How does a binder grip a surface where greasy helical side chains and the backbone of a strand lie among charged residues? It must cover the first, offer hydrogen bonds to the second and accommodate the charges. A DUF5615 domain-containing protein poses this problem here to a nanobody (VHH).

Target sequence: MKFKLDENIGSLGKSVLEADGHDVMTVAEQKLSGSPDDLLYRVCRDEDRVLVTLDHDFGHVLRFPPEAVAGIVILESPGRLTPQAITARMTELAALLRVRPIDRELWIVEPGRVRIRERS

Starting nanobody: ELQLVESGGGLVQAGGSLTVSCAASGRTSSIEAMGWSRQAPGKERELVAVILSGGTTMYADTVKGRFTISRDNAKNTLYLQMNSLKPEDTAMYYCAASLDPDPDWAYWGQGTQVTVSG

Modelled complex:
């Protein structure tokens, strides 16, 4: 599948997804670091990529409909997202994708659970 | 090499509860994911719950808050606790497993029927 990773996920998350053969771009590689959320969303839509982000604002489905992109994944943790926590969330995401593909949905990957808002 | 056998299906009244089980035998140490899928007559198969080897779970919207997937690693048994059952939950329930490195559900049980009346 095709993914766009938020700048805060970076190379840690890229390696995890690429190990399973996914097509992964980062916002840093496309010189989009610090871009407004609306621009990043439109780029994901135009490229038909799943957006993977730490930013909960992309969970506002009226503002950022997951149906208009390949999907939106928000990584959550109860505390500070350390490199180890990011890797753990990305590993859980990759493992679920092997048995449940994302298709224009909102996923929230938290410790011990992946919450899915299916398309209506 | 890996065998999955479901049990615990039956007839239950709407609003009732039921637990179905899946006994795994054979090469159980290679399992990366286990899950429950269901198929009602004339409908497509629906993946309703997944548990990953690390314990992370996922539920379909149609069962969220009513169904609980769990796994007893000592017994190599997968469970699906179903609460607040509705007639729409009537289906054949299949246990499935995925092994590394196969990205698909490679192993399936024969199914156990759950019928919700009323």
């Amino acid at each position: 599948m095709k993914f766009k990773l938020d700048e805060n996920i970076g190379s840690l998350g890229k390696s995890v997804l690429e190990a399973d053969g996914h097509d992964v771009m980062t916002v840093a590689e496309q010189k989009l670091s610090g871009s407004p959320d609306d621009l990043l969303y439109r780029v994901c839509r135009d490229e038909d990529r799943v957006l993977v982000t730490l930013d909960h604002d992309f969970g506002h489905v009226l503002r950022f409909p997951p149906e208009a992109v390949a999907g939106i994944v928000i990584l959550e943790s109860p505390g500070r997202l350390t490199p180890q926590a990011i890797t753990a969330r990305m590993t859980e995401l990759a493992a679920l994708l092997r048995v449940r593909p994302i298709d224009r949905e909102l996923w929230i990957v938290e410790p011990g659970r992946v919450r899915i808002r299916e398309r209506s | 090499e890996l065998q999955l056998v479901e049990s615990g299906g039956g007839l239950v009244q709407a609003g009732g509860s039921l637990t179905v089980s899946c006994a795994a035998s054979g090469r159980t140490s290679s399992i990366e994911a286990m899950g429950w899928s269901r198929q009602a007559p004339g409908k497509e198969r629906e993946l309703v719950a997944v548990i990953l080897s690390g314990g992370t779970t996922m539920y379909a919207d149609t069962v969220k808050g009513r169904f609980t997937i769990s796994r007893d690693n000592a017994k190599n048994t997968l469970y699906l606790q179903m609460n607040s059952l509705k007639p729409e939950d009537t289906a054949m329930y299949y246990c499935a497993a995925s092994l590394d490195p196969d990205p698909d559900w490679a192993y399936w049980g024969q199914g156990t029927q759950v019928t919700v009346s009323g």

Every structure and change in binding described here is computed rather than measured. Numbering runs sequentially along each chain, not by an antibody scheme.

At the start, the nanobody's CDR2 pairs its backbone with target Gly112 and Val114 and covers target Ala95 and Leu96. CDR1 and CDR3 meet the helix at target Arg98 and Val99, while the framework reaches target Arg100, Ile116 and Glu118. All substitutions are in the nanobody, and each variant is built on and compared with the running best, initially the starting design.

Is binding predicted to survive Pro103Ser intact?

Result: No, it weakens sharply in the prediction. Pro103, in CDR3, only grazes target Arg98 and Val99, yet with serine the nanobody cannot be placed reliably on the target. Proline restricts the backbone, so its value may lie in shaping the loop.

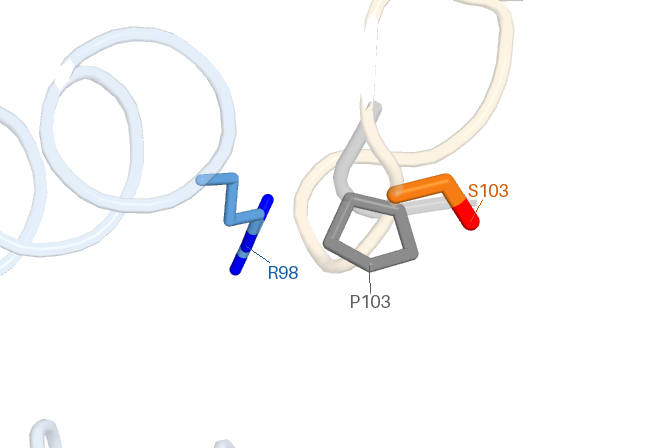
Pro103Ser is overlaid on the earlier pose near target Arg98, with the old side chain gray, the new one orange and the target blue. Dashes in these pictures mark polar contacts in a single prediction; the text goes by what most predictions agree on, which may be fewer bonds.

Which way is Glu32Ser + Pro103Ser expected to shift affinity?

Result: Downward; predicted affinity drops steeply. The variant gives up the salt bridge from CDR1 Glu32 to target Arg98 along with the proline, and no dependable complex emerges. Pro103Ser is very damaging alone, so this says little about position 32.

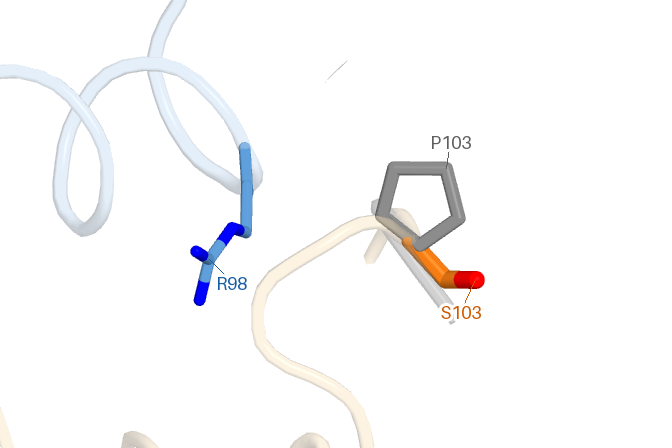
Pro103Ser is overlaid on the earlier pose beside target Arg98.

Does the Gly55Tyr + Thr57Trp variant hold the target more tightly?

Result: Seemingly not; its modelled grip loosens greatly. In CDR2, Gly55 skims target Gly112, and Thr57 makes backbone hydrogen bonds with target Gly112 and Val114. The variant's placement is uncertain. Two bulky rings may distort this close pairing, though their effects cannot be separated.

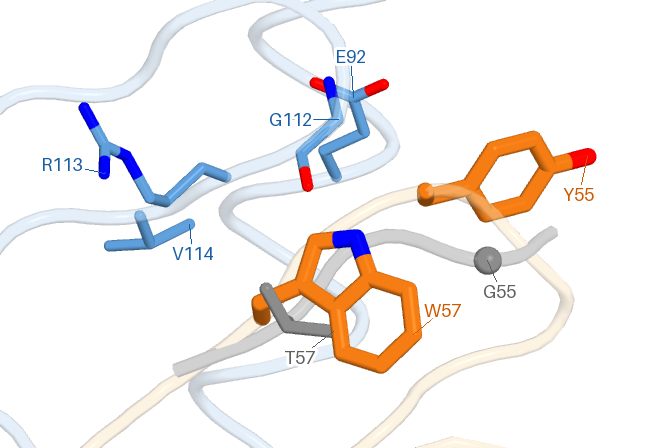
Gly55Tyr + Thr57Trp is overlaid near target Glu92, Gly112, Arg113 and Val114.

Is Asp100Ile + Asp102Tyr predicted to give the better binder?

Result: Yes, predicted better, and both substitutions enter the running best. Neither CDR3 position touches the target steadily, before or after. Elsewhere, binder Leu52 trades target Leu96 for Glu92, and binder Met58 gains target Val114. Binder Ala33 leaves target Val99, and binder Asp61 loses its backbone hydrogen bond to target Glu118. These shifts do not clearly explain the gain; removing two nearby negative charges may help the loop settle.

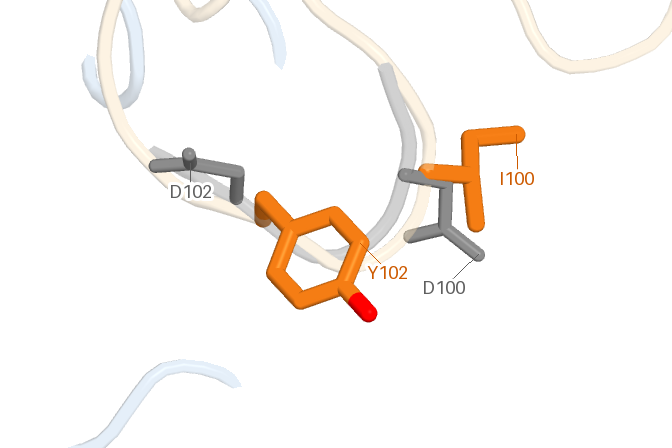
Asp100Ile + Asp102Tyr is shown, with no target residue close enough to draw.

Does modelled binding survive Thr57Ala intact?

Result: No, it is predicted to weaken. Alanine keeps the backbone hydrogen bonds from CDR2 to target Gly112 and Val114, and binder Leu52 even regains target Leu96, so the contacts do not account for the loss. Threonine's branched side chain favors an extended backbone and may prepare this segment for pairing better than alanine does. Thr57 stays.

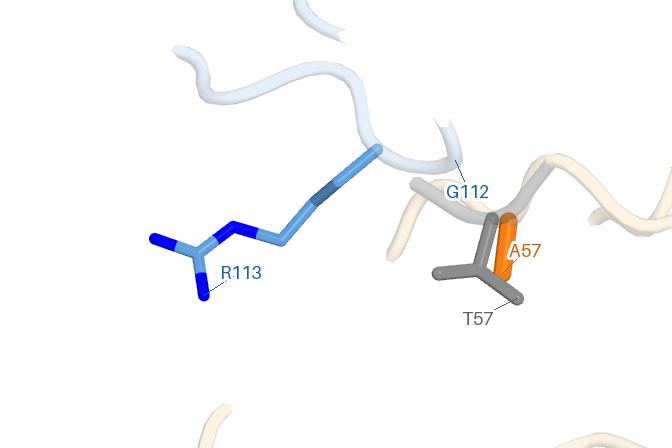
Thr57Ala is shown with target Gly112 and Arg113.

In which direction should Leu52Asn + Gly55Thr move affinity?

Result: Downward; computed affinity falls a long way. In CDR2, Leu52 rests against target Glu92 and Ala95, with Gly55 just reaching target Gly112. The variant finds no convincing fit. A polar amide may cover the helix poorly, or threonine may resist a turn that glycine allows.

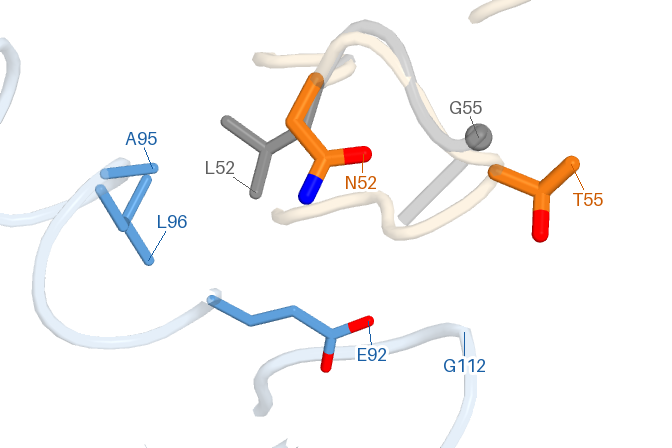
Leu52Asn + Gly55Thr is overlaid near target Glu92, Ala95, Leu96 and Gly112.

Does Thr56Asn + Met58Trp tighten the nanobody's hold?

Result: Seemingly not; the predicted hold is far looser. Both CDR2 residues are closely engaged: Thr56 hydrogen-bonds to target Glu92 and lies against Gly112 and Arg113, while Met58 nestles among target Leu96, Arg100, Val114 and Ile116. No reliable arrangement replaces this one. Rigid tryptophan may not fit where flexible methionine does, and asparagine may misplace the hydrogen bond.

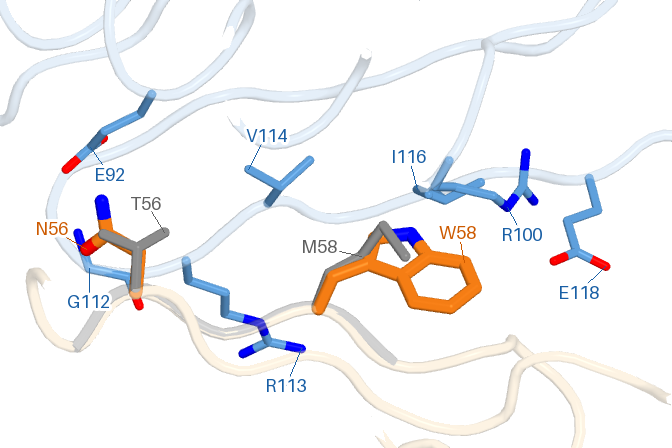
Thr56Asn + Met58Trp is overlaid among target residues including Glu92, Arg100, Val114 and Ile116.

Is the Leu52His + Thr57Ser variant predicted to bind better?

Result: No, predicted far worse. Histidine puts a polar ring where CDR2 leucine meets target Glu92 and Ala95. Serine could still pair its backbone with target Gly112 and Val114, but like alanine it lacks threonine's branching. Either change may matter, and the complex is too uncertain to reveal new contacts.

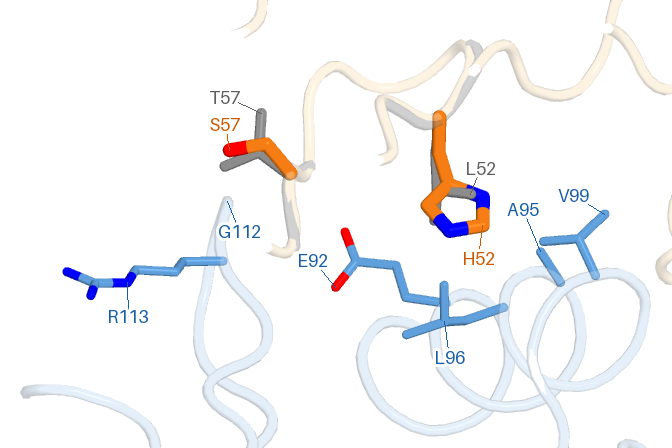
Leu52His + Thr57Ser is overlaid near target Glu92, Ala95, Leu96 and Gly112.

Is binding expected to come through Pro103Ile intact?

Result: No, predicted binding weakens severely. This CDR3 proline now only brushes target Arg98, but isoleucine leaves the nanobody without a well-defined position. A small polar replacement and a larger greasy one both fare badly, which suggests that the loop depends on proline's ring.

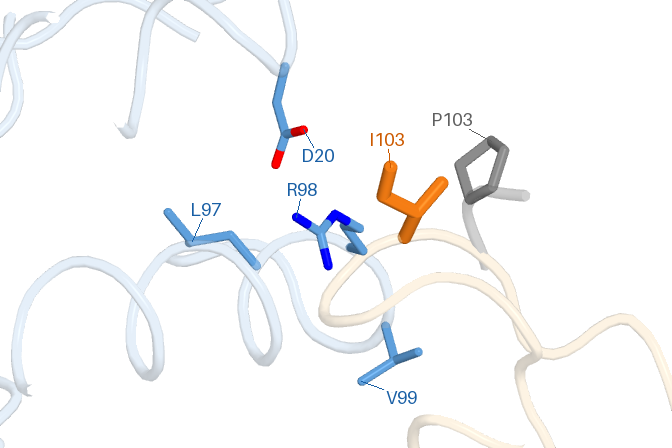
Pro103Ile is overlaid near target Asp20, Leu97, Arg98 and Val99.

Which way does Met58Tyr + Trp105Phe shift computed affinity?

Result: Downward; a large drop is predicted, with no trustworthy bound structure. Tyrosine brings a stiff ring to the spot CDR2 Met58 fills between target Leu96 and Ile116. In CDR3, Trp105 leans on target Val99 and hydrogen-bonds to its backbone, whereas phenylalanine is smaller and has no ring NH to donate. Either substitution could be responsible.

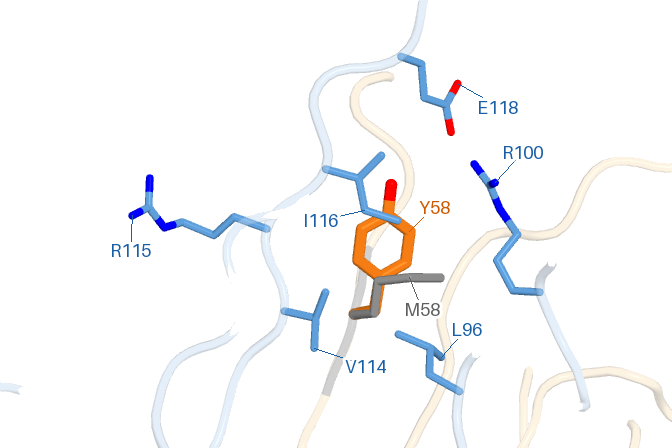
Met58Tyr is overlaid among target residues including Leu96, Arg100, Val114 and Ile116.

Does the Gly54Asn + Pro101Ile variant cling more tightly?

Result: Seemingly not; its computed grip is much weaker. Neither Gly54 in CDR2 nor Pro101 in CDR3 has a lasting target contact, so lost contacts cannot explain why the variant has no clear placement. Glycine permits unusual backbone angles and proline limits them, making altered loop shape a plausible cause.

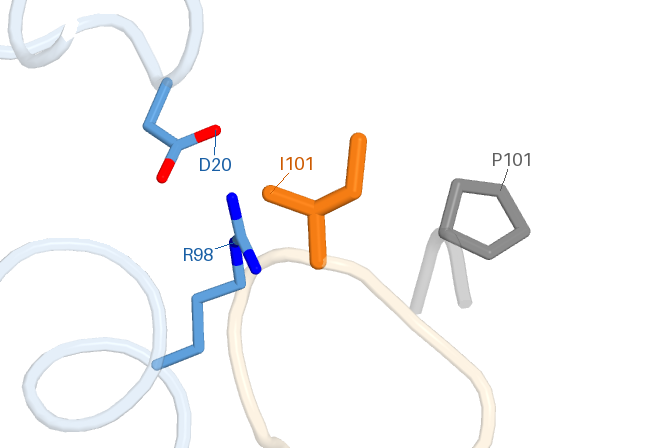
Pro101Ile is overlaid near target Asp20 and Arg98.

Is Glu32Ala + Gly54Asn predicted to make the better binder?

Result: No, predicted much worse. Alanine removes the CDR1 side chain that touches target Ala95 and forms a salt bridge with target Arg98, while asparagine replaces a CDR2 glycine with no steady partner. The resulting complex is poorly defined, and this pair alone cannot show which substitution does the harm.

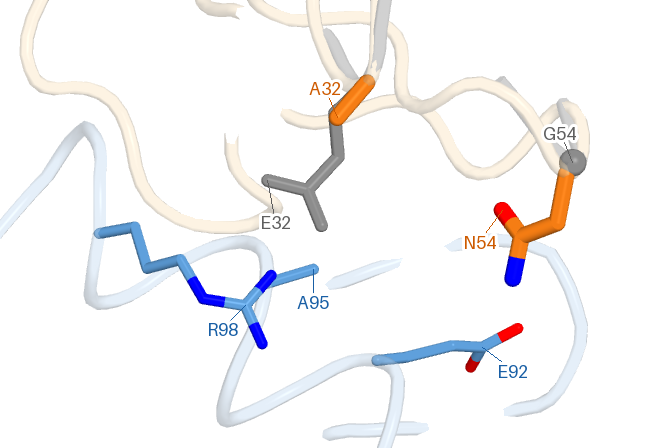
Glu32Ala + Gly54Asn is overlaid near target Glu92, Ala95 and Arg98.

Does predicted binding withstand Ser98Arg?

Result: No, it is computed to weaken greatly. The nanobody's Ser98, early in CDR3, makes only glancing contact with target Val99, and the arginine variant has no settled fit. A long, positive side chain may crowd the loop's base or be repelled by the target's own Arg98.

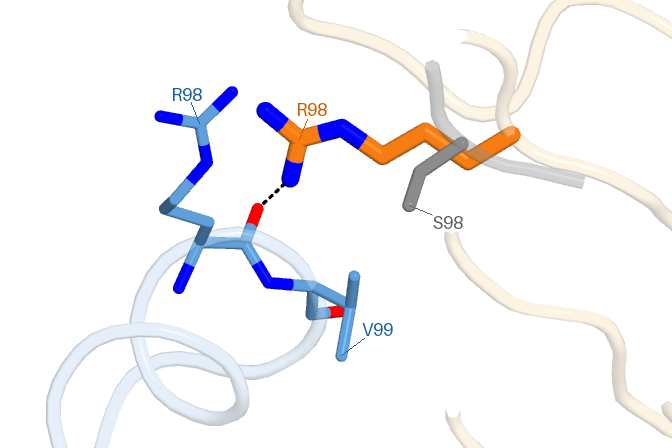
Ser98Arg is shown with target Arg98 and Val99.

Where is affinity expected to go with Thr56Asp?

Result: Downward; predicted affinity falls sharply. Thr56 in CDR2 hydrogen-bonds to target Glu92 and fits against target Gly112 and Arg113, while aspartate yields no credible complex. The likely reason is that a hydrogen-bond donor becomes a negative charge facing another, a cost that nearby Arg113 apparently cannot offset.

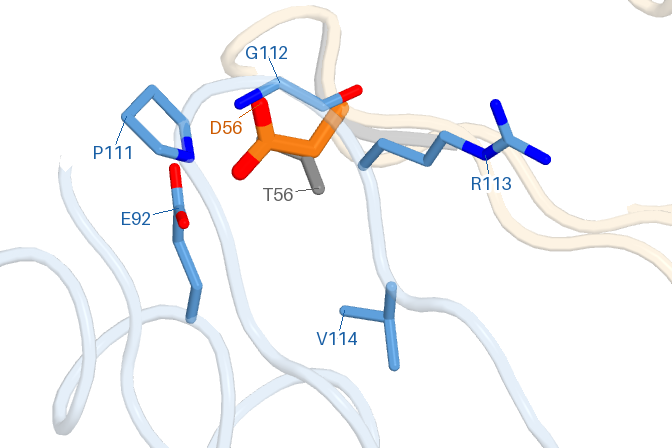
Thr56Asp is overlaid near target Glu92, Gly112 and Arg113.

Does the Glu32Ala variant hold on more tightly?

Result: Seemingly yes; predicted binding improves, and Glu32Ala joins the running best. CDR1 position 32 loses its contact with target Ala95 and its salt bridge to target Arg98. However, binder Ala33 regains target Val99, binder Leu52 regains target Leu96, and the backbone of binder Asp61 again bonds to target Glu118, although binder Met58 loses target Val114.

An exposed salt bridge can be worth little in water, and the shorter side chain may let its neighbors seat better. The outcome also points to Gly54Asn as the damaging part of Glu32Ala + Gly54Asn.

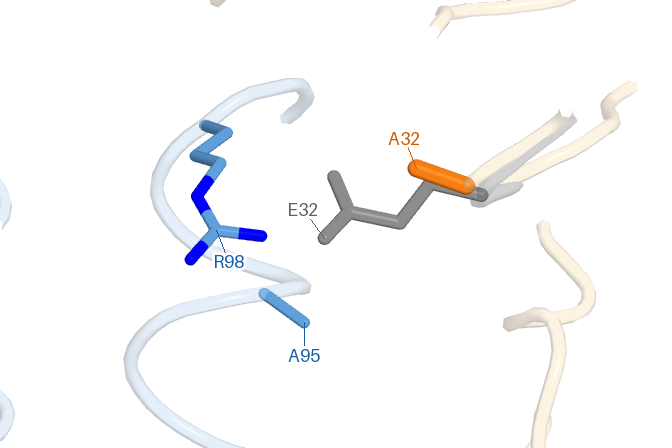
Glu32Ala is shown with target Ala95 and Arg98.

Is the Thr57Ala + Trp105Phe variant predicted to be the better binder?

Result: No, predicted far worse. In the running best, CDR2 Thr57 pairs with target Gly112 and Val114, and CDR3 Trp105 holds target Val99; the variant cannot be positioned with any certainty. Thr57Ala alone costs less in an earlier background, which suggests, without isolating it, that losing tryptophan's bulk and hydrogen bond adds to the damage.

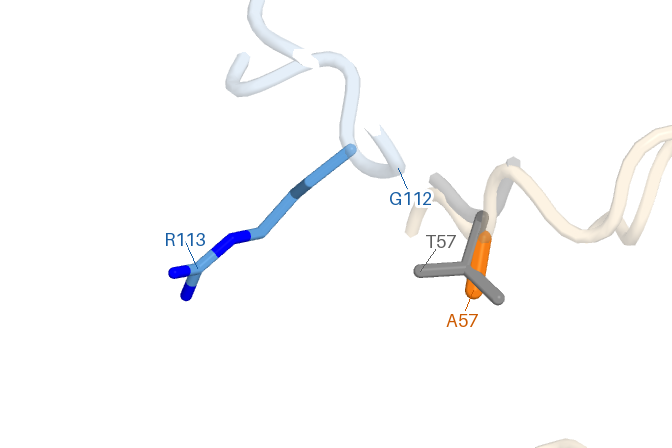
Thr57Ala is overlaid near target Gly112 and Arg113.

The best design overall carries Glu32Ala + Asp100Ile + Asp102Tyr and is predicted to bind far better than the start. Its interface is modelled with confidence and includes a backbone hydrogen bond between binder Asp104 and target Arg98.

Final sequence: ELQLVESGGGLVQAGGSLTVSCAASGRTSSIAAMGWSRQAPGKERELVAVILSGGTTMYADTVKGRFTISRDNAKNTLYLQMNSLKPEDTAMYYCAASLIPYPDWAYWGQGTQVTVSG

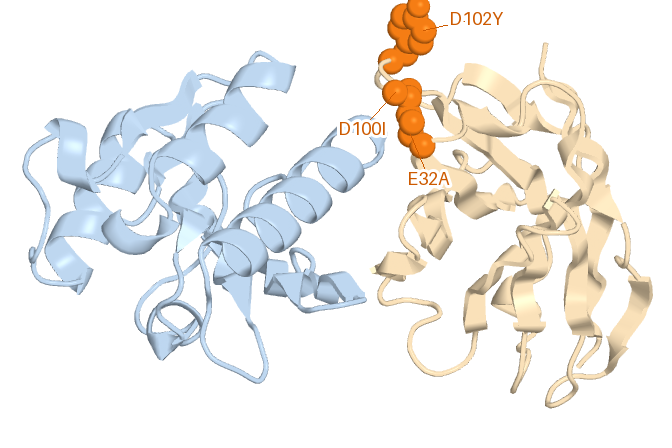
The whole final complex shows the target in pale blue, the binder in pale orange and the side chains that differ from the start as orange spheres.

For this target, the predictions favor an interface carried by CDR2. Aliphatic Val50 and Leu52 cover the target helix at Ala95 and Leu96, and flexible Met58 spans target Leu96 and Ile116. Thr56 offers a neutral hydroxyl to target Glu92, and branched Thr57 pairs its backbone with target Gly112 and Val114. Beyond that loop, binder Trp105 and Ala33 hold target Val99, supported by framework Leu47 and Asp61 against target Arg100 and Glu118.

The predictions also favor a small alanine at binder position 32, uncharged isoleucine and tyrosine together at 100 and 102, and keeping Gly54 and Pro103, probably for loop shape. They argue against a negative charge at binder position 56, arginine at 98 and alanine at 57. Less certainly, because these changes come only in pairs, they disfavor polar residues at 52, larger ones at 55, aromatic rings at 57 or 58, and phenylalanine at 105.